The target is the core-binding (CB) domain-containing protein from Burkholderia.

Target sequence: MTTPVNSSRRDWHPSHARQEVLSARINEGKATFRAVSDEWLGKKRKTWTERHFGEILRMLEADAYPYIGSRPMRSVTAHDVLALMRRVEERGSPSVAIKLRQYVSNVFQYAVITLRADTDPASVLCGSVLNLRRRMLGR

Starting minibinder sequence: SDEAFEAFLQSFFDPDDLEDMGITPTFDEDTKILTLTNPNGTVVFRFDADGTFSFVDNGNRTVSARADADGDFLFEWED

Structure prediction before any mutation:
């Protein structure tokens, strides 16, 4: 009589269980960058190619998650994001640093849109990205 | 009239997400203003005829958004 419940009864019970999981994340008030980023990636995976998805995931895993992944979204500052970009720039990858800021910003904007954050700390770094490009172009 | 609203929702929400997240949407078709509200806060969106949208974050800055050729969003801020 023990039957896996992952079959055809999802509309009644899975919707209720999913609501509890989402509500718990909202009620904690401490959604981490990694948790929100994983949610955002799940949505982007539906429209991105697997190659593009893998590229962005690998970038976040290498360059964002080790430093801000476990931080509550609301605790991450512009200084934290600048530090991410500087580490990437210092290894000689300024185009990756620009791309990293873009996708970190997209995760934060997703959080703002879904009421998990107040502002995007990466937004104030657009001028910093331009300054990085000027330096790399041999000014 | 509702196409811009539905396209926005598809970009950021799966079909059941609003209910699952406890988010109440209110859309005014005359002003093209969408308000999303839950117990923790509110965000207000304005939709333009060209398919771009803008909103004000809790820092009182207007953020404008458009999709690039790859379908990734480009966000710009107004002071």
């Amino acid at each position: 009589m023990t039957t896996p419940v992952n079959s055809s009864r999802r509309d009644w019970h899975p919707s209720h269980a999913r609501q509890e999981v989402l509500s718990a994340r909202i009620n904690e008030g401490k959604a981490t960058f990694r948790a929100v980023s994983d949610e955002w990636l799940g949505k982007k995976r539906k429209t991105w190619t697997e190659r593009h998805f893998g590229e962005i995931l690998r970038m976040l895993e290498a360059d964002a998650y080790p430093y801000i992944g476990s931080r509550p979204m609301r605790s991450v500052t512009a200084h934290d994001v600048l530090a991410l970009m500087r580490r990437v720039e210092e290894r000689g990858s300024p185009s990756v640093a620009i791309k990293l800021r873009q996708y970190v910003s997209n995760v934060f904007q997703y959080a703002v849109i879904t009421l998990r954050a107040d502002t995007d700390p990466a937004s104030v770094l657009c001028g910093s990205v331009l300054n990085l490009r000027r330096r790399m172009l041999g000014r | 009239s509702d196409e811009a609203f539905e396209a926005f929702l598809q970009s950021f929400f799966d079909p059941d997400d609003l209910e699952d997240m406890g988010i109440t949407p209110t859309f005014d078709e005359d002003t093209k203003i969408l308000t999303l509200t839950n117990p923790n806060g509110t965000v207000v969106f304005r939709f333009d005829a060209d398919g771009t949208f803008s909103f004000v974050d809790n820092g009182n800055r207007t953020v404008s958004a458009r999709a690039d050729a790859d379908g990734d969003f480009l966000f710009e801020w107004e002071d």

All structures and outcomes here are computed predictions, and none has been tested experimentally.

## Design 1

Mutating the binder with F13Y + F45Y is predicted to destabilize the complex greatly relative to the starting design. Originally, loop residue F13 rests against target I113 and T114, and strand residue F45 also meets I113. With the tyrosines, the binder cannot be placed reliably. Each adds a hydroxyl that may be costly to bury in this hydrophobic contact, though either could be responsible.

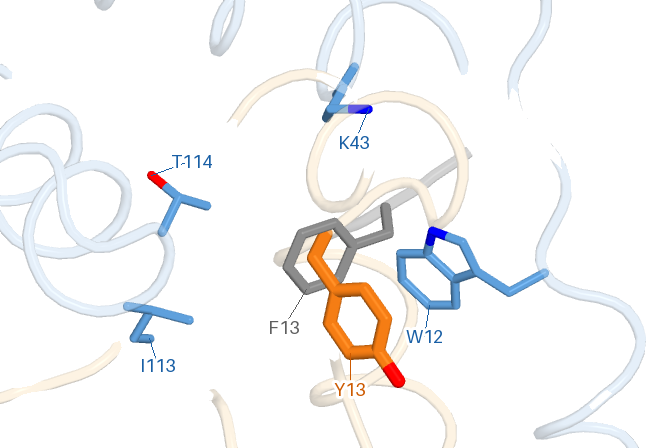
F13Y near target I113 and T114, with the old side chain in gray, the new one in orange and target residues in blue. The close-ups each come from a single predicted structure, whose polar contacts are dashed; the discussion ignores those that don't recur across predictions.

## Design 2

F12V + T42I + D72L + F75Y ranks far worse than the start. No dependable binding mode emerges, so only the old contacts offer clues. F12, in the first helix, lies against target Y110 and I113, D72 hydrogen bonds to target W48 and Y103, and F75 covers target N106 and Q109. T42 only grazes target L115. Valine has less reach than phenylalanine, and leucine cannot replace the aspartate's hydrogen bonds, so both are plausible causes.

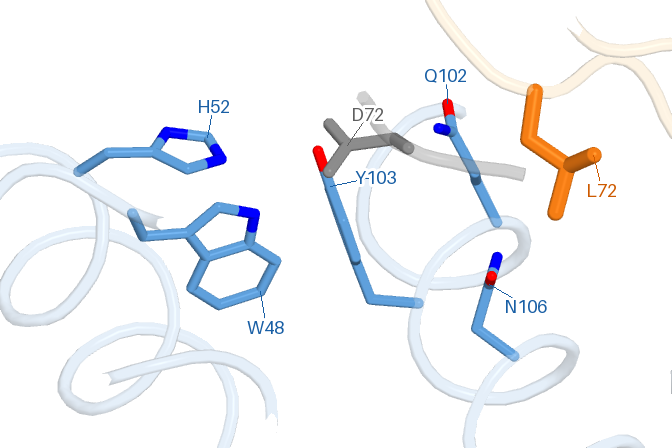
D72L laid onto the earlier pose, near target W48, H52 and Y103.

## Design 3

With F12M + D20N, predicted binding is much weaker, and the binder's position becomes uncertain. D20, in the second helix, has only glancing contact with target S15, Q19 and S23. F12 is the more obvious suspect, since methionine keeps the hydrophobicity but offers target Y110 and I113 a flexible chain in place of a flat ring.

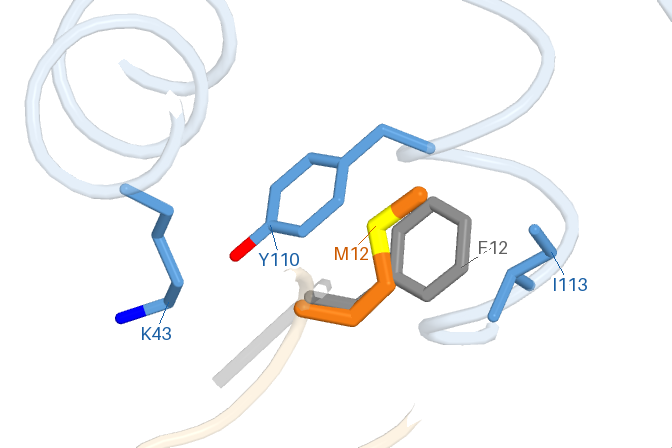
F12M beside target K43, Y110 and I113.

## Design 4

The modelled interface deteriorates sharply with D14E + D20N + F73I + F75M. D14 forms salt bridges to target K43 and K46, whereas the longer E14 keeps only K46. N20 just brushes target N27. In the last strand, position 73 loses its backbone hydrogen bond to target N106, and M75 retains target Q109 but not N106.

Unmutated residues suffer too: F55 leaves target I113, and D72 loses its hydrogen bonds to target W48 and Y103. This suggests that the edge of the binder's sheet is less well seated.

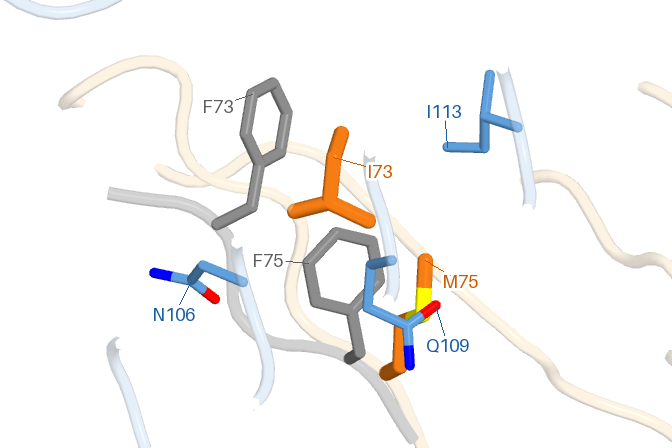
F75M and F73I near target N106, Q109 and I113.

## Design 5

P25A + G41Q is predicted to strengthen binding over the starting design. Position 25 makes no consistent target contact with either residue. G41, in the third strand, hardly reaches target L115, but Q41 lies against it and hydrogen bonds to target R74 and the backbone of A117. Glutamine suits this mixed surface, with a nonpolar stem and a polar tip.

The new contacts apparently outweigh a lost hydrogen bond from N58 to target D118, although P25A could also help through the fold. Both mutations carry forward, making this the best design so far.

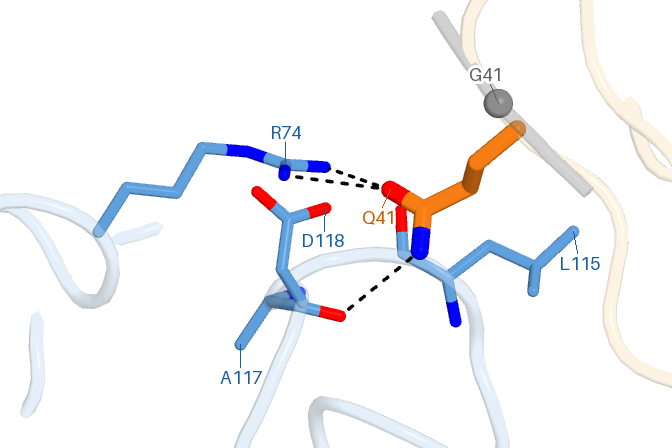
G41Q among target R74, L115, A117 and D118.

## Design 6

D17K + L36Y ranks far below design 5 and leaves the docking unresolved. D17, in the second helix, forms a salt bridge with target K43, so lysine would turn attraction into repulsion. L36 is a strand residue at the fringe of target I113 and L115, where a bulkier tyrosine may not fit.

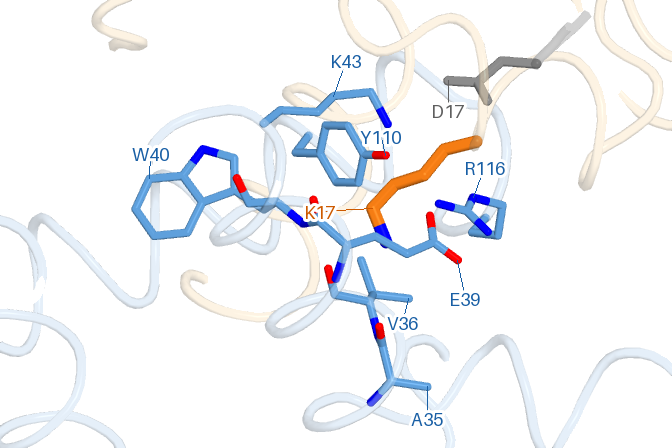
D17K laid onto the earlier pose, near target E39, K43 and R116.

## Design 7

For F12E + V43W, the prediction is a heavily destabilized complex with no trustworthy geometry. Glutamate would put a charge where F12 covers target Y110 and I113. V43, in the third strand, already touches target L115, and tryptophan may be too large for that space. Either could disrupt the hydrophobic center of the interface.

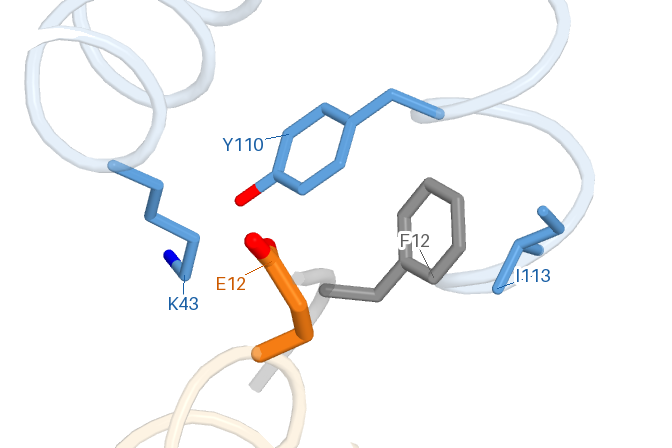
F12E laid onto the earlier pose, beside target K43, Y110 and I113.

## Design 8

Combining S11W + L36F is predicted to weaken binding severely. S11, in the first helix, only skims target K43, and L36 is just as marginal against target I113 and L115. No reliable pose is found, and these slight contacts don't explain why. As in design 6, an aromatic ring at 36 might crowd the interface or the binder's own core.

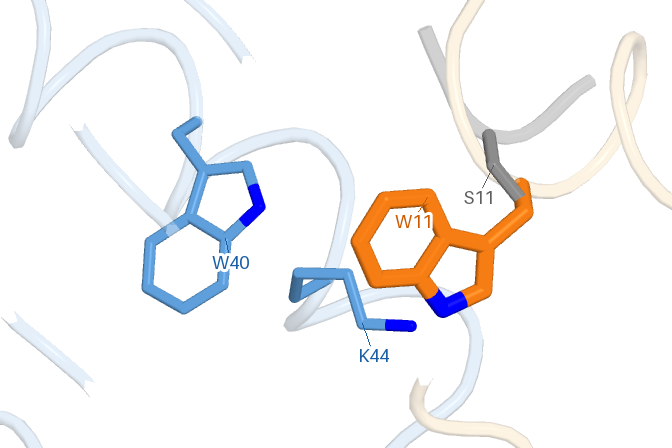
S11W near target W40 and K44.

## Design 9

D17R + F53W ranks far worse than the best design so far, with no clear placement on the target. Like lysine, arginine at 17 would face target K43 with a like charge and give up the salt bridge. F53, in the fourth strand, is another ring touching target I113, and enlarging it could disturb the neighboring phenylalanines.

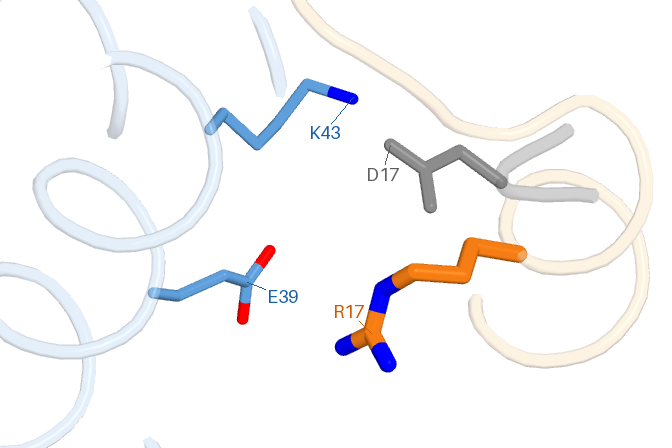
D17R near target E39 and K43.

## Design 10

Predicted binding is much weaker for F12L + G71N, and the binder's orientation is uncertain. Leucine is hydrophobic but may not reproduce the fit of F12 against target Y110 and I113. G71, in the last strand, hydrogen bonds through its backbone to target K44, and adding a side chain could alter that geometry. Valine, methionine, glutamate and leucine at 12 have all appeared in much poorer designs, though always with other mutations.

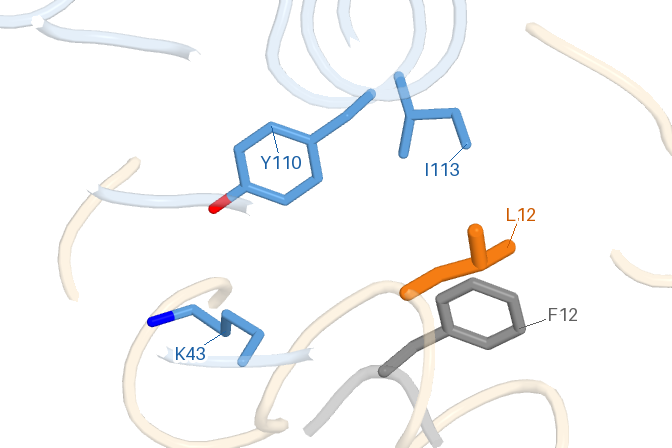
F12L beside target K43, Y110 and I113.

## Design 11

D14Q + F75Q is predicted to destabilize the complex substantially, leaving no credible docking arrangement. Glutamine at 14 lacks the charge that pairs with target K43 and K46. At 75, it removes a ring spanning target N106, Q109 and I113. Although the first two are polar, a broad nonpolar face may fit along this helix better than another amide.

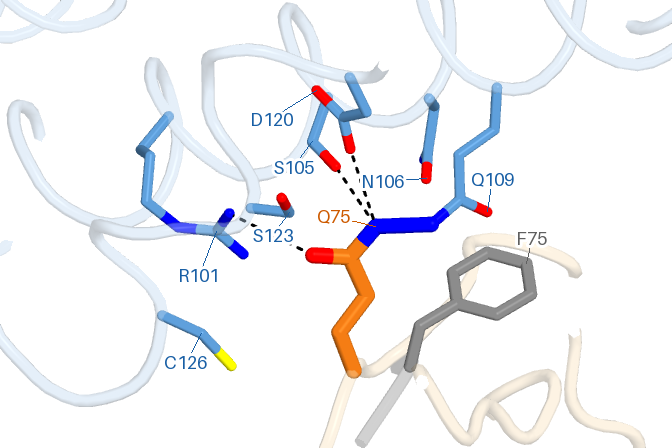
F75Q near target N106 and Q109.

## Design 12

D57V + D72K ranks far behind design 5, and its pose cannot be trusted. D57, in the fourth strand, sits against target T119, so valine would place a branched, nonpolar group beside a polar loop. In design 5, D72 hydrogen bonds to target W48 and H52. Lysine cannot accept hydrogen bonds as aspartate does, and it would bring positive charge near target K44.

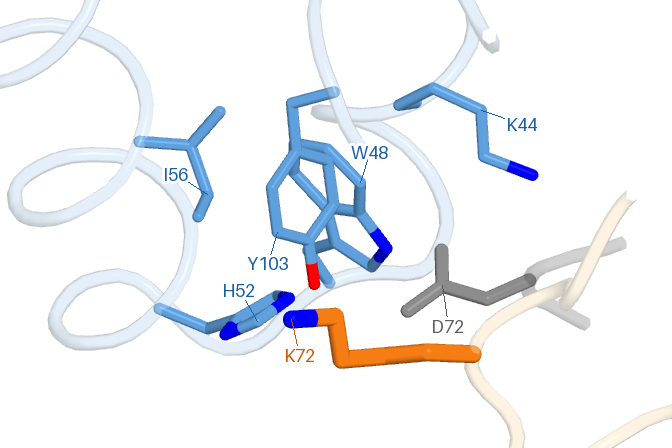
D72K laid onto the earlier pose, near target K44, W48 and H52.

## Design 13

The modelled interface improves on design 5 with D20R + N40E. Neither old residue holds a lasting target contact in that design. R20 now lies along target L22 and I26 and forms a salt bridge with target E39, using both its long stem and its charged end. E40, in a loop, comes only lightly against target N27 and R74.

The binder also shifts. L36 settles against target L115 and D57 gains a hydrogen bond to target T119, while G71 loses its bond to target K44 and F75 leaves target N106. The gain may therefore reflect the new seating as well as the arginine. This becomes the best design so far, and both mutations are kept.

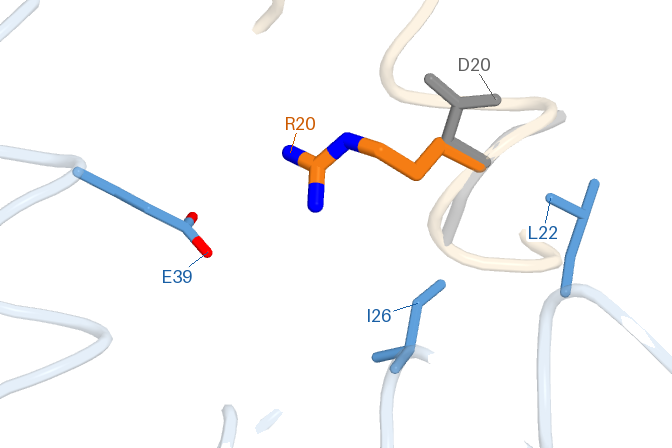
D20R near target L22, I26 and E39, with the old binder laid onto the new pose.

## Design 14

Against design 13, D57V + N60R is predicted to weaken binding greatly, with no convincing bound arrangement. Valine cannot make the side-chain hydrogen bond that D57 now has with target T119. N60, in the fifth strand, has no regular target contact to lose. D57V is shared with design 12, which makes it the likelier cause without isolating it.

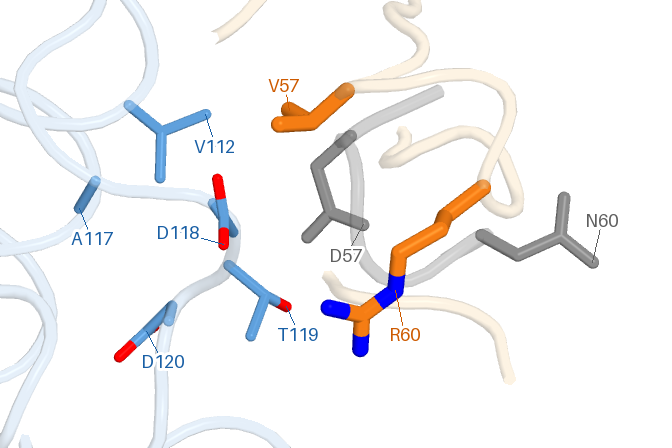
D57V and N60R laid onto the earlier pose, near target D118, T119 and D120.

## Design 15

E29I + N58M ranks much worse than design 13. Loop position 29 stays off the interface, and M58 preserves both the backbone hydrogen bond and the close contact that N58 makes with target D118, so local contacts don't explain the drop.

The pose does move. F12 regains target Y110 and G71 regains target K44, but M21 and I23 leave target T114, and L36 leaves target L115. Making two polar loop residues hydrophobic may change how the binder sits.

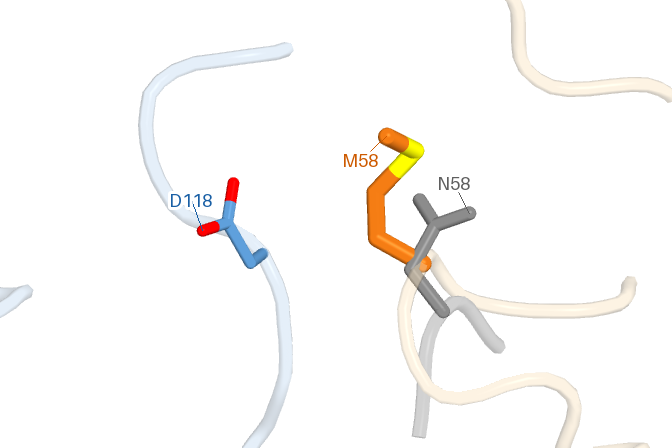
N58M beside target D118.

## Design 16

With F8Q + P39L, the modelled interface deteriorates badly, and the binder has no well-defined position. F8, in the first helix, belongs to the aromatic cluster around target I113, where glutamine would be a poor hydrophobic substitute. P39 merely grazes target S23, but replacing proline could loosen the loop leading to Q41.

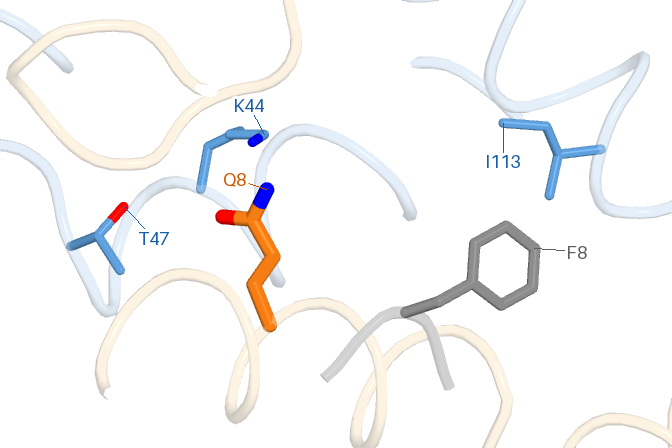
F8Q laid onto the earlier pose, near target K44, T47 and I113.

## Design 17

M21L + R61I gives far weaker predicted binding than design 13. L21, in the second helix, keeps methionine's contacts with target T114 and R116. In the fifth strand, R61 hydrogen bonds to target S123, whereas I61 makes no sustained contact.

The binder shifts as well, separating L18 from target W12 and L36 from target L115, and breaking the hydrogen bond from N38 to the L115 backbone. Losing the arginine is the clearest local cost, but leucine's branching could contribute to the movement.

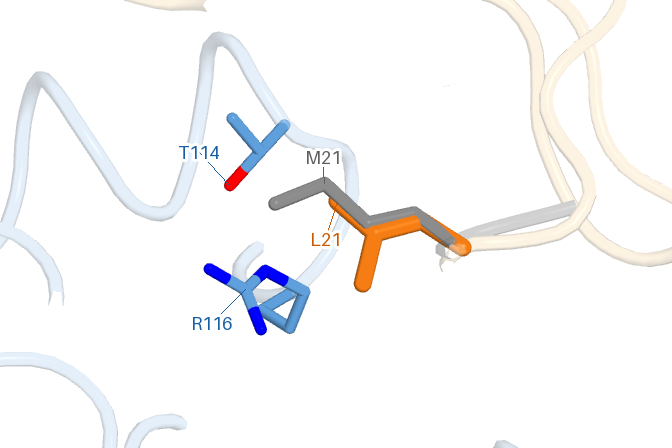
M21L beside target T114 and R116, with the old binder laid onto the new pose.

## Design 18

S11Q + T37S + R46H + W77F is predicted to stabilize the complex relative to design 13. Where S11 scarcely reaches target K43, the longer Q11 hydrogen bonds to target K44. In the last strand, W77 rests on target S123, while the smaller F77 fits against Q109, S123 and C126. Position 37 still only brushes target L115, and position 46 remains off the interface.

The pose shifts, and L36 and N38 lose the same L115 contacts as in design 17, so those losses alone seem tolerable. Q11 and F77 are the likeliest contributors, though neither is tested separately. All four mutations are kept.

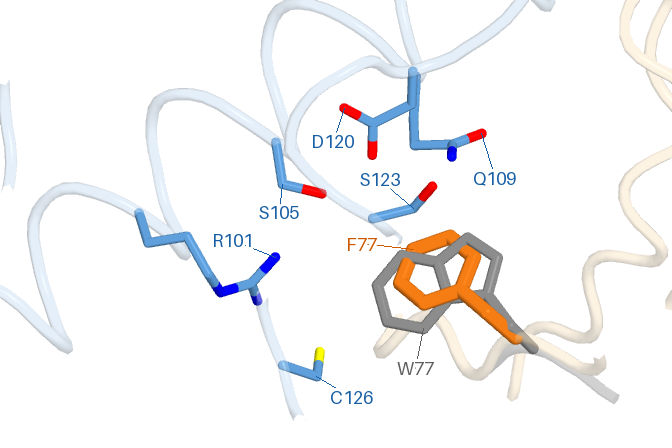
W77F near target Q109, S123 and C126.

## What the predictions favor

Design 18 is the best overall and ranks far above the start, with a confidently modelled interface. It carries S11Q + D20R + P25A + T37S + N40E + G41Q + R46H + W77F.

Final sequence: SDEAFEAFLQQFFDPDDLERMGITATFDEDTKILTLSNPEQTVVFHFDADGTFSFVDNGNRTVSARADADGDFLFEFED

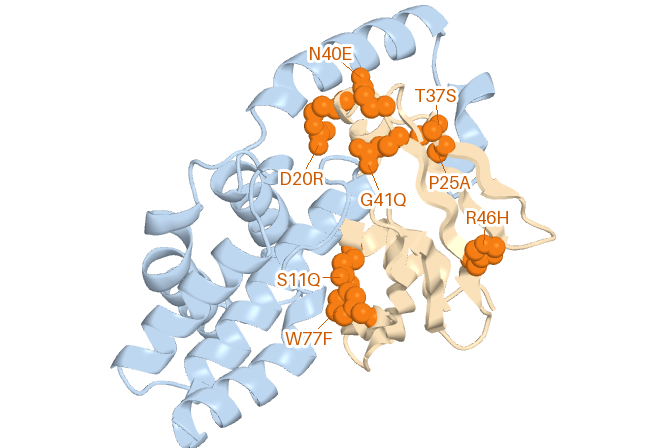
The final complex, with the target in pale blue, the binder in pale orange and side chains that differ from the start as orange spheres.

The predictions favor a hydrophobic grip on the target's Y110 to L115 stretch. Binder phenylalanines at 8, 12, 13, 45, 53, 55 and 75 surround target I113, while M21, I23 and V43 cover target T114 and L115. Phenylalanine at 77 extends the contact to target Q109, S123 and C126.

Around this center, they favor well-matched polar groups. Binder aspartates at 14, 17 and 72 pair with the target's K43, K44 and K46 cluster. Binder Q11 reaches target K44, Q41 bonds to target R74, A117 and D118, and D57 and R61 engage target T119 and S123. The backbone of binder N58 pairs with that of target D118. Arginine at 20 accompanies a predicted gain, although its contacts are not prominent in the final model.

Since every design combines mutations, the cautions are inferences. The predictions argue against replacing the phenylalanines around target I113, even conservatively, and against aromatic bulk at binder positions 36 and 43. They also disfavor positive charge facing the target's lysines and nonpolar residues at binder positions 57, 61 and 72. The most promising additions are long polar side chains at lightly engaged edge positions, with the hydrophobic center left intact.